The target was the antitoxin Phd_YefM of a type II toxin-antitoxin system from Hydromonas duriensis.

Target sequence: MLTLTSSEAQNTFGSVIDRSQREIVSVTRRGRVATLVMSPQVLEDYVDGILAMQAERNGMLTAEESEAVLNKFRHA

Starting antibody Fv, with heavy (HC) and light (LC) chains each numbered sequentially: VH: QVQLVQSGAEVKKPGASVKVSCKASGYTFTDSYMHWVRQAPGQGLEWMGYINPDTGFAEYNQKFKDRVTMTRDTSTSTVYMELSSLRSEDTAVYYCAREKGFTSIIDYWGQGTLVTVSS VL: DVVMTQSPLSLPVTLGQPASISCRSSQSLVDFLGINYLHWFQQRPGQSPRRLIYKASNRASGVPDRFSGSGSGTDFTLKISRVEAEDVGVYYCSQSNQLPFTFGGGTKVEIK

This is the structural model for those sequences.
Amino acid sequence: MLTLTSSEAQNTFGSVIDRSQREIVSVTRRGRVATLVMSPQVLEDYVDGILAMQAERNGMLTAEESEAVLNKFRHA
Amino acid sequence: QVQLVQSGAEVKKPGASVKVSCKASGYTFTDSYMHWVRQAPGQGLEWMGYINPDTGFAEYNQKFKDRVTMTRDTSTSTVYMELSSLRSEDTAVYYCAREKGFTSIIDYWGQGTLVTVSS
Amino acid sequence: DVVMTQSPLSLPVTLGQPASISCRSSQSLVDFLGINYLHWFQQRPGQSPRRLIYKASNRASGVPDRFSGSGSGTDFTLKISRVEAEDVGVYYCSQSNQLPFTFGGGTKVEIK
Repeated sequence: MLTLTSSEAQNTFGSVIDRSQREIVSVTRRGRVATLVMSPQVLEDYVDGILAMQAERNGMLTAEESEAVLNKFRHA
Repeated sequence: QVQLVQSGAEVKKPGASVKVSCKASGYTFTDSYMHWVRQAPGQGLEWMGYINPDTGFAEYNQKFKDRVTMTRDTSTSTVYMELSSLRSEDTAVYYCAREKGFTSIIDYWGQGTLVTVSS
Repeated sequence: DVVMTQSPLSLPVTLGQPASISCRSSQSLVDFLGINYLHWFQQRPGQSPRRLIYKASNRASGVPDRFSGSGSGTDFTLKISRVEAEDVGVYYCSQSNQLPFTFGGGTKVEIK
């Protein structure tokens, strides 16, 4: 994912907003991630994928169904 | 099948502008960022910026920010890069390059457009 | 800007022999999920660049298995296990961890 220092994020804030509609943008402070920027839809997609992975571990989804859900996280 | 087809070679004088087009096909045009990368003769690759074809938002390498404009036409699935105030050092092959979705991963490149700047 | 340093700049190699290309970045390219945003492109003479390896070690579709990528953080390697005549060209590493995206200076692979 795109990873920016706080000053880089400030200087390119248009990119932070636009890209965060579809994926997570991480912002660092002193070399550590301090903030993640994401739209509500990106957050929802990640939550749905976590729940699907938990259901797969419990044997509730086929591999094909699980791959379809996991692909939302890889491509969102 | 993804294809990026660019406009033909151009010869320009210093101080002029050039507008290069890149027509995309084989995928949903608005689902992927489009990048522009140039290559001076015998040199490496230099990233110029990208455009989100869905929103029209563009981000430019600071080196070109005052001289480059990227636009798109969703009805023709075409992106454009315009570089103004041309100098001889702007002589290069200009590539459009697709980012797969919004993944920060470039996967397909256009054939390139040679822009020659000479007096 | 993240500086990408490739070595060697020129790599003459005998057909059928291995080749190895190094790429180093001035900053870590790993995100907080442990994914490295380091990629390799191949540019054959007179052609556009082509994606070879993405996310340090994943071969792109249609890329022969003699190509492999490895490394993490700031130190990455592209290997060709047995060089073939079609492998002639310039190889570039690139980072997309942060803006601006940047490329290494290239490694020219030639048959000697």

All structures and binding effects were predictions from modelled interfaces, not measurements.

The first mutant combined HC p.Phe57Pro with LC p.Tyr37Leu. Predicted binding was weaker than for the starting design, which remained the reference. HC Phe57 had rested against a target helix at Gly14, Ser15 and Asp18, while LC Tyr37 had touched target Met1 and hydrogen-bonded to its backbone. The mutant could not be placed reliably, so any explanation was tentative: proline lacks a broad aromatic face, and leucine has no hydroxyl.

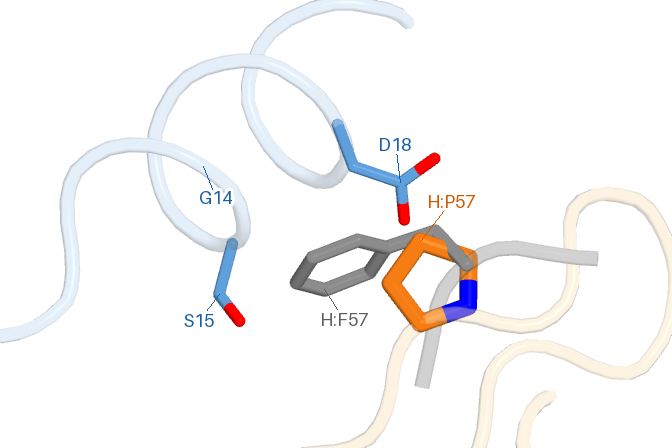
HC p.Phe57Pro beside target Gly14, Ser15 and Asp18, with the old side chain gray, the new one orange and target residues blue. These views use one predicted model apiece and draw its polar contacts as dashes; the text goes by what most predictions agree on, which may be fewer bonds.

With HC p.Glu59Thr and LC p.Asn97Ser, computed binding went up, and this mutant became the reference. The shorter, neutral HC Thr59 kept the hydrogen bond to target Ser15 but no longer lay against Thr12. LC Ser97 preserved a backbone-to-backbone bond with target Thr3. Elsewhere, LC Phe101 met target Leu2, while HC Tyr33 and Tyr50 each lost a hydrogen bond. These mixed changes did not clearly explain the gain.

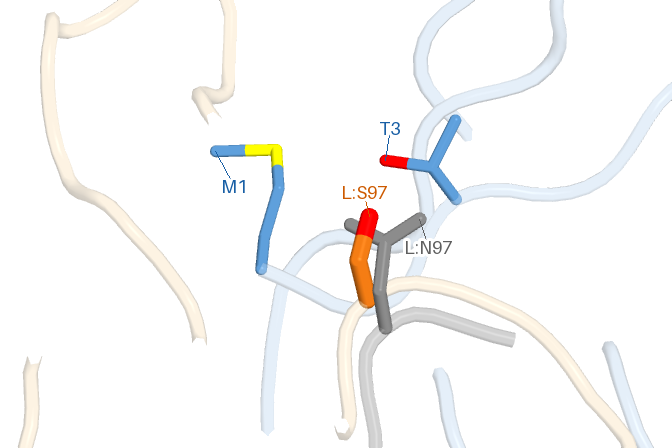
LC p.Asn97Ser with target Met1 and Thr3.

Next came HC p.Ser104Thr and LC p.Gln98Tyr, which improved predicted binding and were both carried forward. HC Thr104 gave up serine's hydrogen bond to target Arg19, but HC Tyr33 and the backbone of HC Phe102 gained bonds to that residue. LC Tyr98 leaned on target Thr3 as glutamine had, perhaps offering a broader surface. Neither swap could be credited alone.

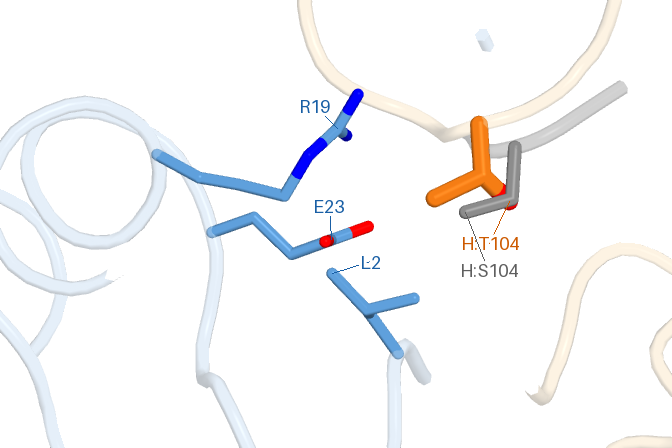
HC p.Ser104Thr near target Leu2, Arg19 and Glu23.

The mutant carrying HC p.Phe102Tyr and LC p.Tyr37Arg was predicted to bind more weakly and was set aside. HC Tyr102 stayed against target Arg22 but lost the backbone bond to Arg19. LC Arg37 retained contact with target Met1 and added a salt bridge to Glu23. That charge pair may not have repaid the cost of stripping water from both partners.

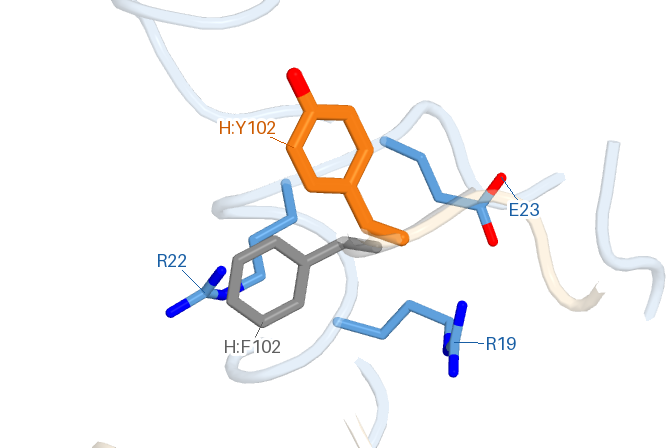
HC p.Phe102Tyr with target Arg19, Arg22 and Glu23.

HC p.Thr55Arg together with LC p.Tyr37Trp sent computed binding sharply down, leaving the reference in place. In CDR-H2, Thr55 had both hydrogen-bonded to target Asp18 and nestled against it. Arginine replaced this with a salt bridge, while LC Trp37 touched target Met1 much as tyrosine had. One or both sites probably accommodated the extra bulk poorly.

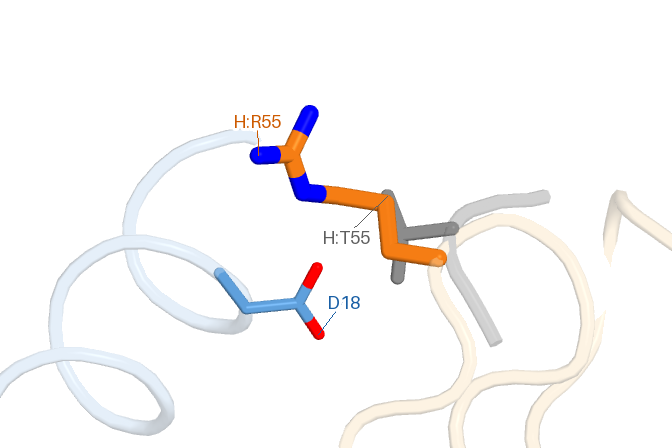
HC p.Thr55Arg beside target Asp18.

Pairing LC p.Tyr37Arg with LC p.Ser97Tyr made the antibody far less likely to bind, by the model, and neither swap was kept. LC Tyr97 maintained the backbone bond to target Thr3 and added contact with Met1 and Thr3. However, LC Arg37 only grazed target Met1, and HC Phe102 lost its backbone bond to target Arg19. The new ring may have disturbed the fit around the target's N-terminus.

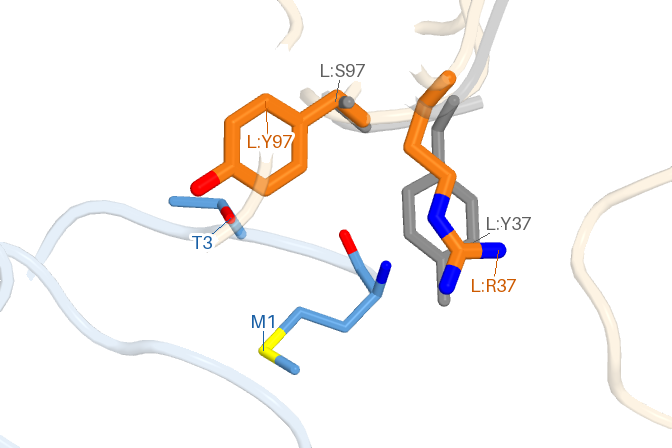
LC p.Ser97Tyr and LC p.Tyr37Arg with target Met1 and Thr3.

After HC p.Thr103Tyr and HC p.Thr104Ser, predicted binding was essentially unchanged, so the reference stood. HC Thr103 had lacked a stable partner, whereas tyrosine hydrogen-bonded to the backbone of target Phe73. The restored HC Ser104 recovered its bond to target Arg19, but HC Tyr50 and Phe102 lost theirs. Even with new contacts to target Arg22, gains and losses seemed to cancel.

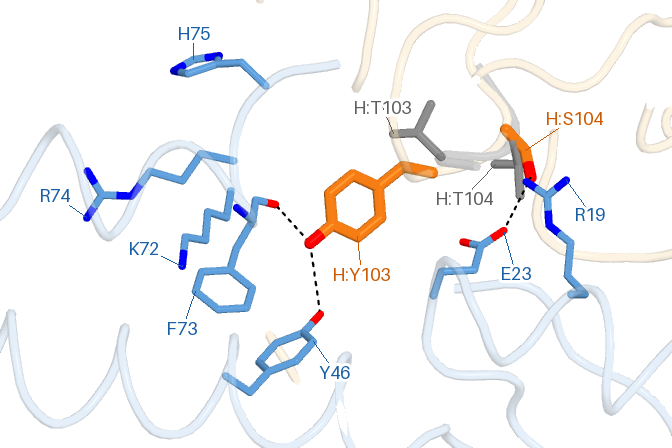
HC p.Thr103Tyr and HC p.Thr104Ser among target residues including Arg19, Glu23 and Phe73.

Two neighboring swaps in CDR-H1, HC p.Asp31Ser and HC p.Ser32Thr, gave stronger predicted binding and a new reference. HC Asp31 had merely brushed target Arg22, and neither the old HC Ser32 nor the two new residues touched the target consistently. Direct contacts therefore did not explain the result, although an effect on loop shape was possible.

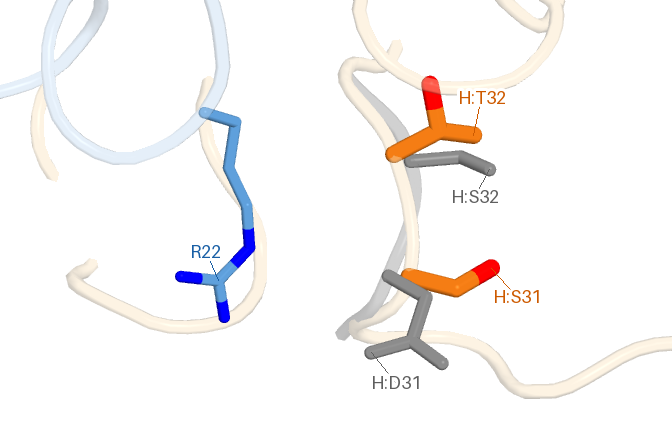
HC p.Asp31Ser and HC p.Ser32Thr near target Arg22.

HC p.Phe102Ser with LC p.Tyr37Asp left computed binding about level, and the pair was not adopted. HC Ser102 still met target Arg22, without the backbone bond to Arg19. LC Asp37 kept the hydrogen bond that tyrosine made to the backbone of target Met1 in this reference, but lost the ring's packing. The backbone of HC Ser31 gained a bond to target Arg22. In this combination, neither ring appeared indispensable.

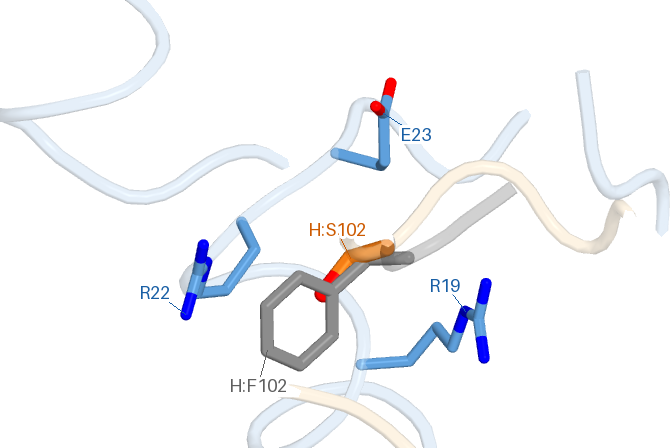
HC p.Phe102Ser with target Arg19, Arg22 and Glu23.

When HC p.Glu99Ala was joined by LC p.Ser97Thr, predicted binding was greatly reduced, and the mutant was dropped. HC Glu99 had formed a salt bridge with target Arg19, and LC Ser97 had paired its backbone with that of target Thr3. No trustworthy structure emerged. Losing the carboxylate was a plausible cause, though a branched threonine might also have upset the backbone pairing.

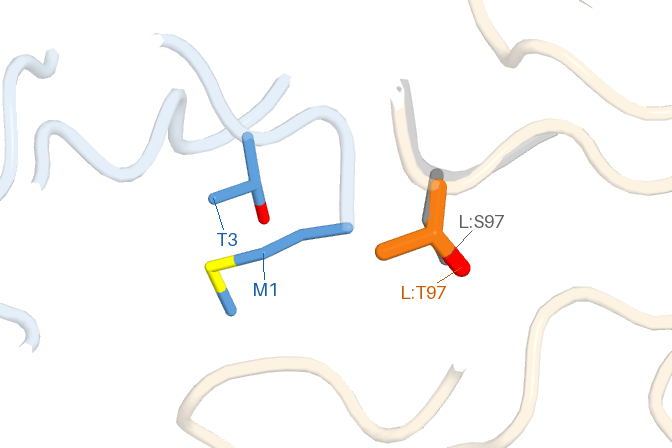
LC p.Ser97Thr laid onto the earlier design's pose, with target Met1 and Thr3.

The swaps HC p.Lys100Gly and LC p.Ser96Val made little difference to predicted binding and were not retained. HC Lys100 had made no lasting contact, but glycine's backbone bonded to target Arg22, which also engaged HC Ser31, Tyr33 and Glu99. LC Val96, like serine, only skimmed target Leu2. Losses may have offset the gains: HC Phe102 left target Arg22, and hydrogen bonds from HC Tyr50 and LC Asp31 disappeared.

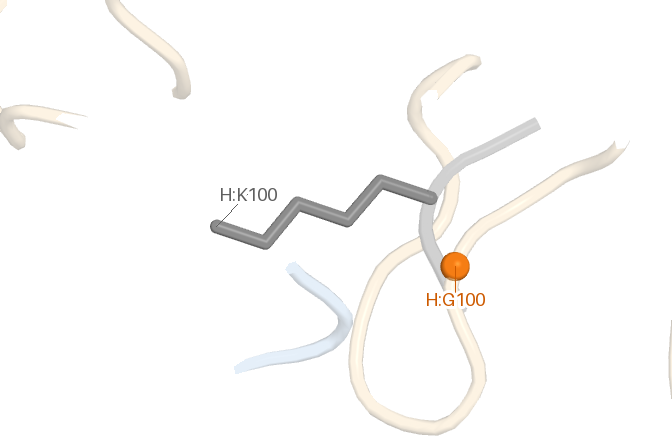
HC p.Lys100Gly, with no target residue near enough to draw.

A mutant with HC p.Tyr33His and HC p.Thr103Leu was predicted to bind much more weakly, so the reference held. HC Tyr33 had hydrogen-bonded to target Asp18 and the Arg19 backbone while lying against Arg19. HC Thr103 had made only glancing contact with target Arg19 and Glu23. The new binding geometry was uncertain, but the shorter histidine probably could not reproduce tyrosine's reach. A cost from leucine could not be excluded.

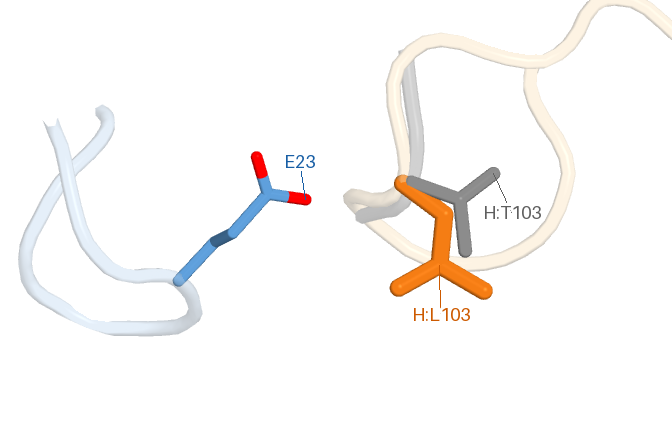
HC p.Thr103Leu laid onto the earlier design's pose, with target Glu23.

With HC p.Phe102Met and HC p.Thr104Arg, computed binding went steeply down, and both were discarded. HC Met102 kept contact with target Arg22 but lost the backbone bond to Arg19. Where threonine had hardly reached the target, HC Arg104 contacted Met1 and Leu2 and formed a salt bridge with Glu23. It also brought positive charge close to target Arg19, while HC Tyr33 and Phe57 lost interactions with target Asp18. Repulsion and a disturbed fit on the helix likely outweighed the additions.

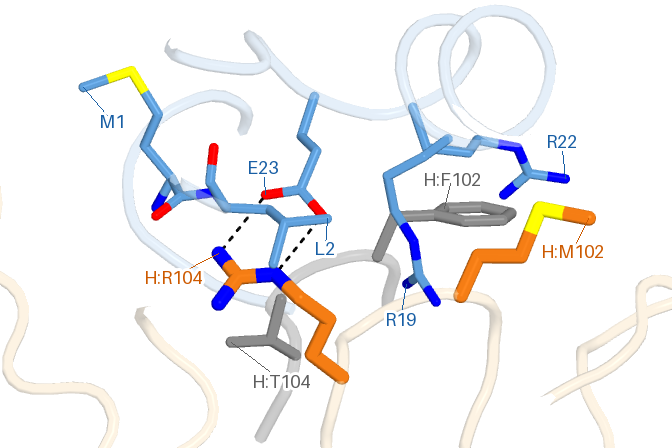
HC p.Thr104Arg and HC p.Phe102Met with target Met1, Leu2, Arg19, Arg22 and Glu23.

LC p.Leu33Phe plus LC p.Phe101Tyr reduced predicted binding, and the reference stayed. LC Phe33 extended leucine's contact with target Met1 to Ile24 and Tyr46. LC Phe101 had sat against target Leu2, whereas tyrosine scarcely touched Leu2 or Arg19. Its hydroxyl may have suited that nonpolar contact poorly, though the swaps were not tested separately.

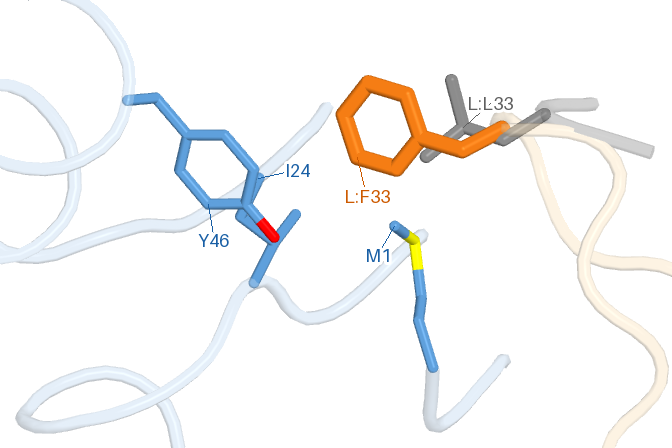
LC p.Leu33Phe with target Met1, Ile24 and Tyr46.

Combining HC p.Lys100Gly with HC p.Phe102Ser produced a mutant predicted to bind more tightly, and it became the reference. HC Ser102 gave up phenylalanine's contacts with target Arg19 and Arg22. Arg22 instead bonded to the backbones of HC Gly100 and Ser31, lay against HC Tyr33 and formed a salt bridge with HC Glu99. Smaller CDR-H3 side chains may have let it settle more comfortably. However, each swap had appeared in a neutral pair, and the same network had accompanied Gly100 before, so contacts explained the gain only partly.

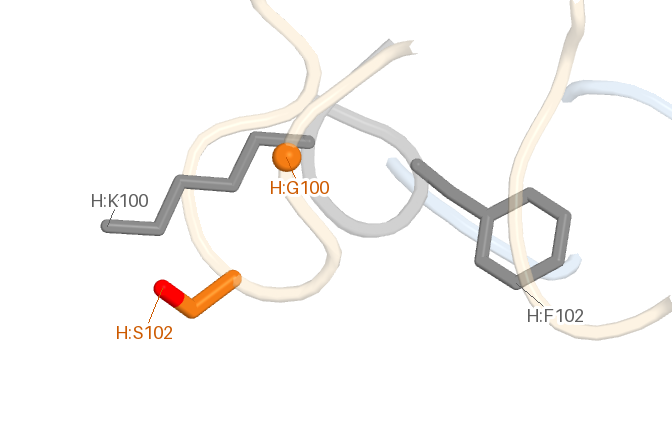
HC p.Phe102Ser and HC p.Lys100Gly, with the old binder laid onto the new pose and no target residue near enough to draw.

This mutant was the best overall, with far stronger predicted binding than the start and a moderately confident modelled interface. It carried HC p.Asp31Ser, p.Ser32Thr, p.Glu59Thr, p.Lys100Gly, p.Phe102Ser and p.Ser104Thr, along with LC p.Asn97Ser and p.Gln98Tyr.

Final sequence: VH: QVQLVQSGAEVKKPGASVKVSCKASGYTFTSTYMHWVRQAPGQGLEWMGYINPDTGFATYNQKFKDRVTMTRDTSTSTVYMELSSLRSEDTAVYYCAREGGSTTIIDYWGQGTLVTVSS VL: DVVMTQSPLSLPVTLGQPASISCRSSQSLVDFLGINYLHWFQQRPGQSPRRLIYKASNRASGVPDRFSGSGSGTDFTLKISRVEAEDVGVYYCSQSSYLPFTFGGGTKVEIK

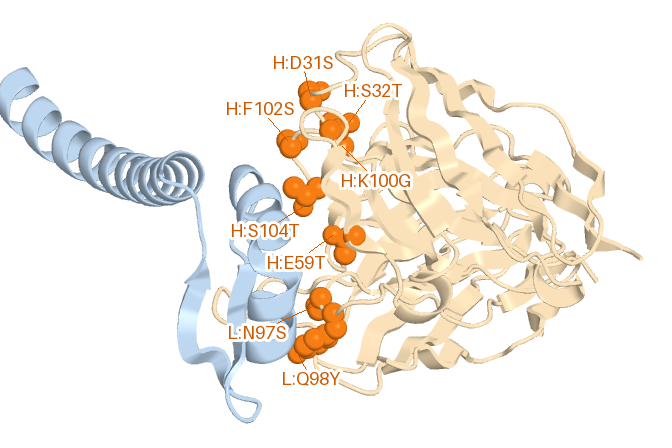
The whole final complex, with the target pale blue, the binder pale orange and side chains differing from the start as orange spheres.

Against the target's charged helix, the predictions favored an acid at HC 99 to pair with Arg19 and Arg22, aromatic rings at HC 33, 50 and 57, and compact polar side chains at HC 52 and 55 to bond with Asp18. Several of these positions were never varied, so their support came from modelled contacts alone. Glycine at HC 100 and serine at HC 102 were favored together, with a small hydroxyl-bearing residue at HC 104.

At the target's N-terminus, the favored design held Met1 with LC Asp31, Phe32 and Tyr37, Leu2 with the nonpolar LC Leu99 and Phe101, and Thr3 with LC Tyr98 and the backbone of the small LC Ser97. Although swaps always came in pairs, the predictions argued against replacing HC Tyr33 or Glu99, introducing proline at HC 57, enlarging residues around target Met1 and Leu2, or placing arginine at HC 55, HC 104 or LC 37, even when it formed a new salt bridge.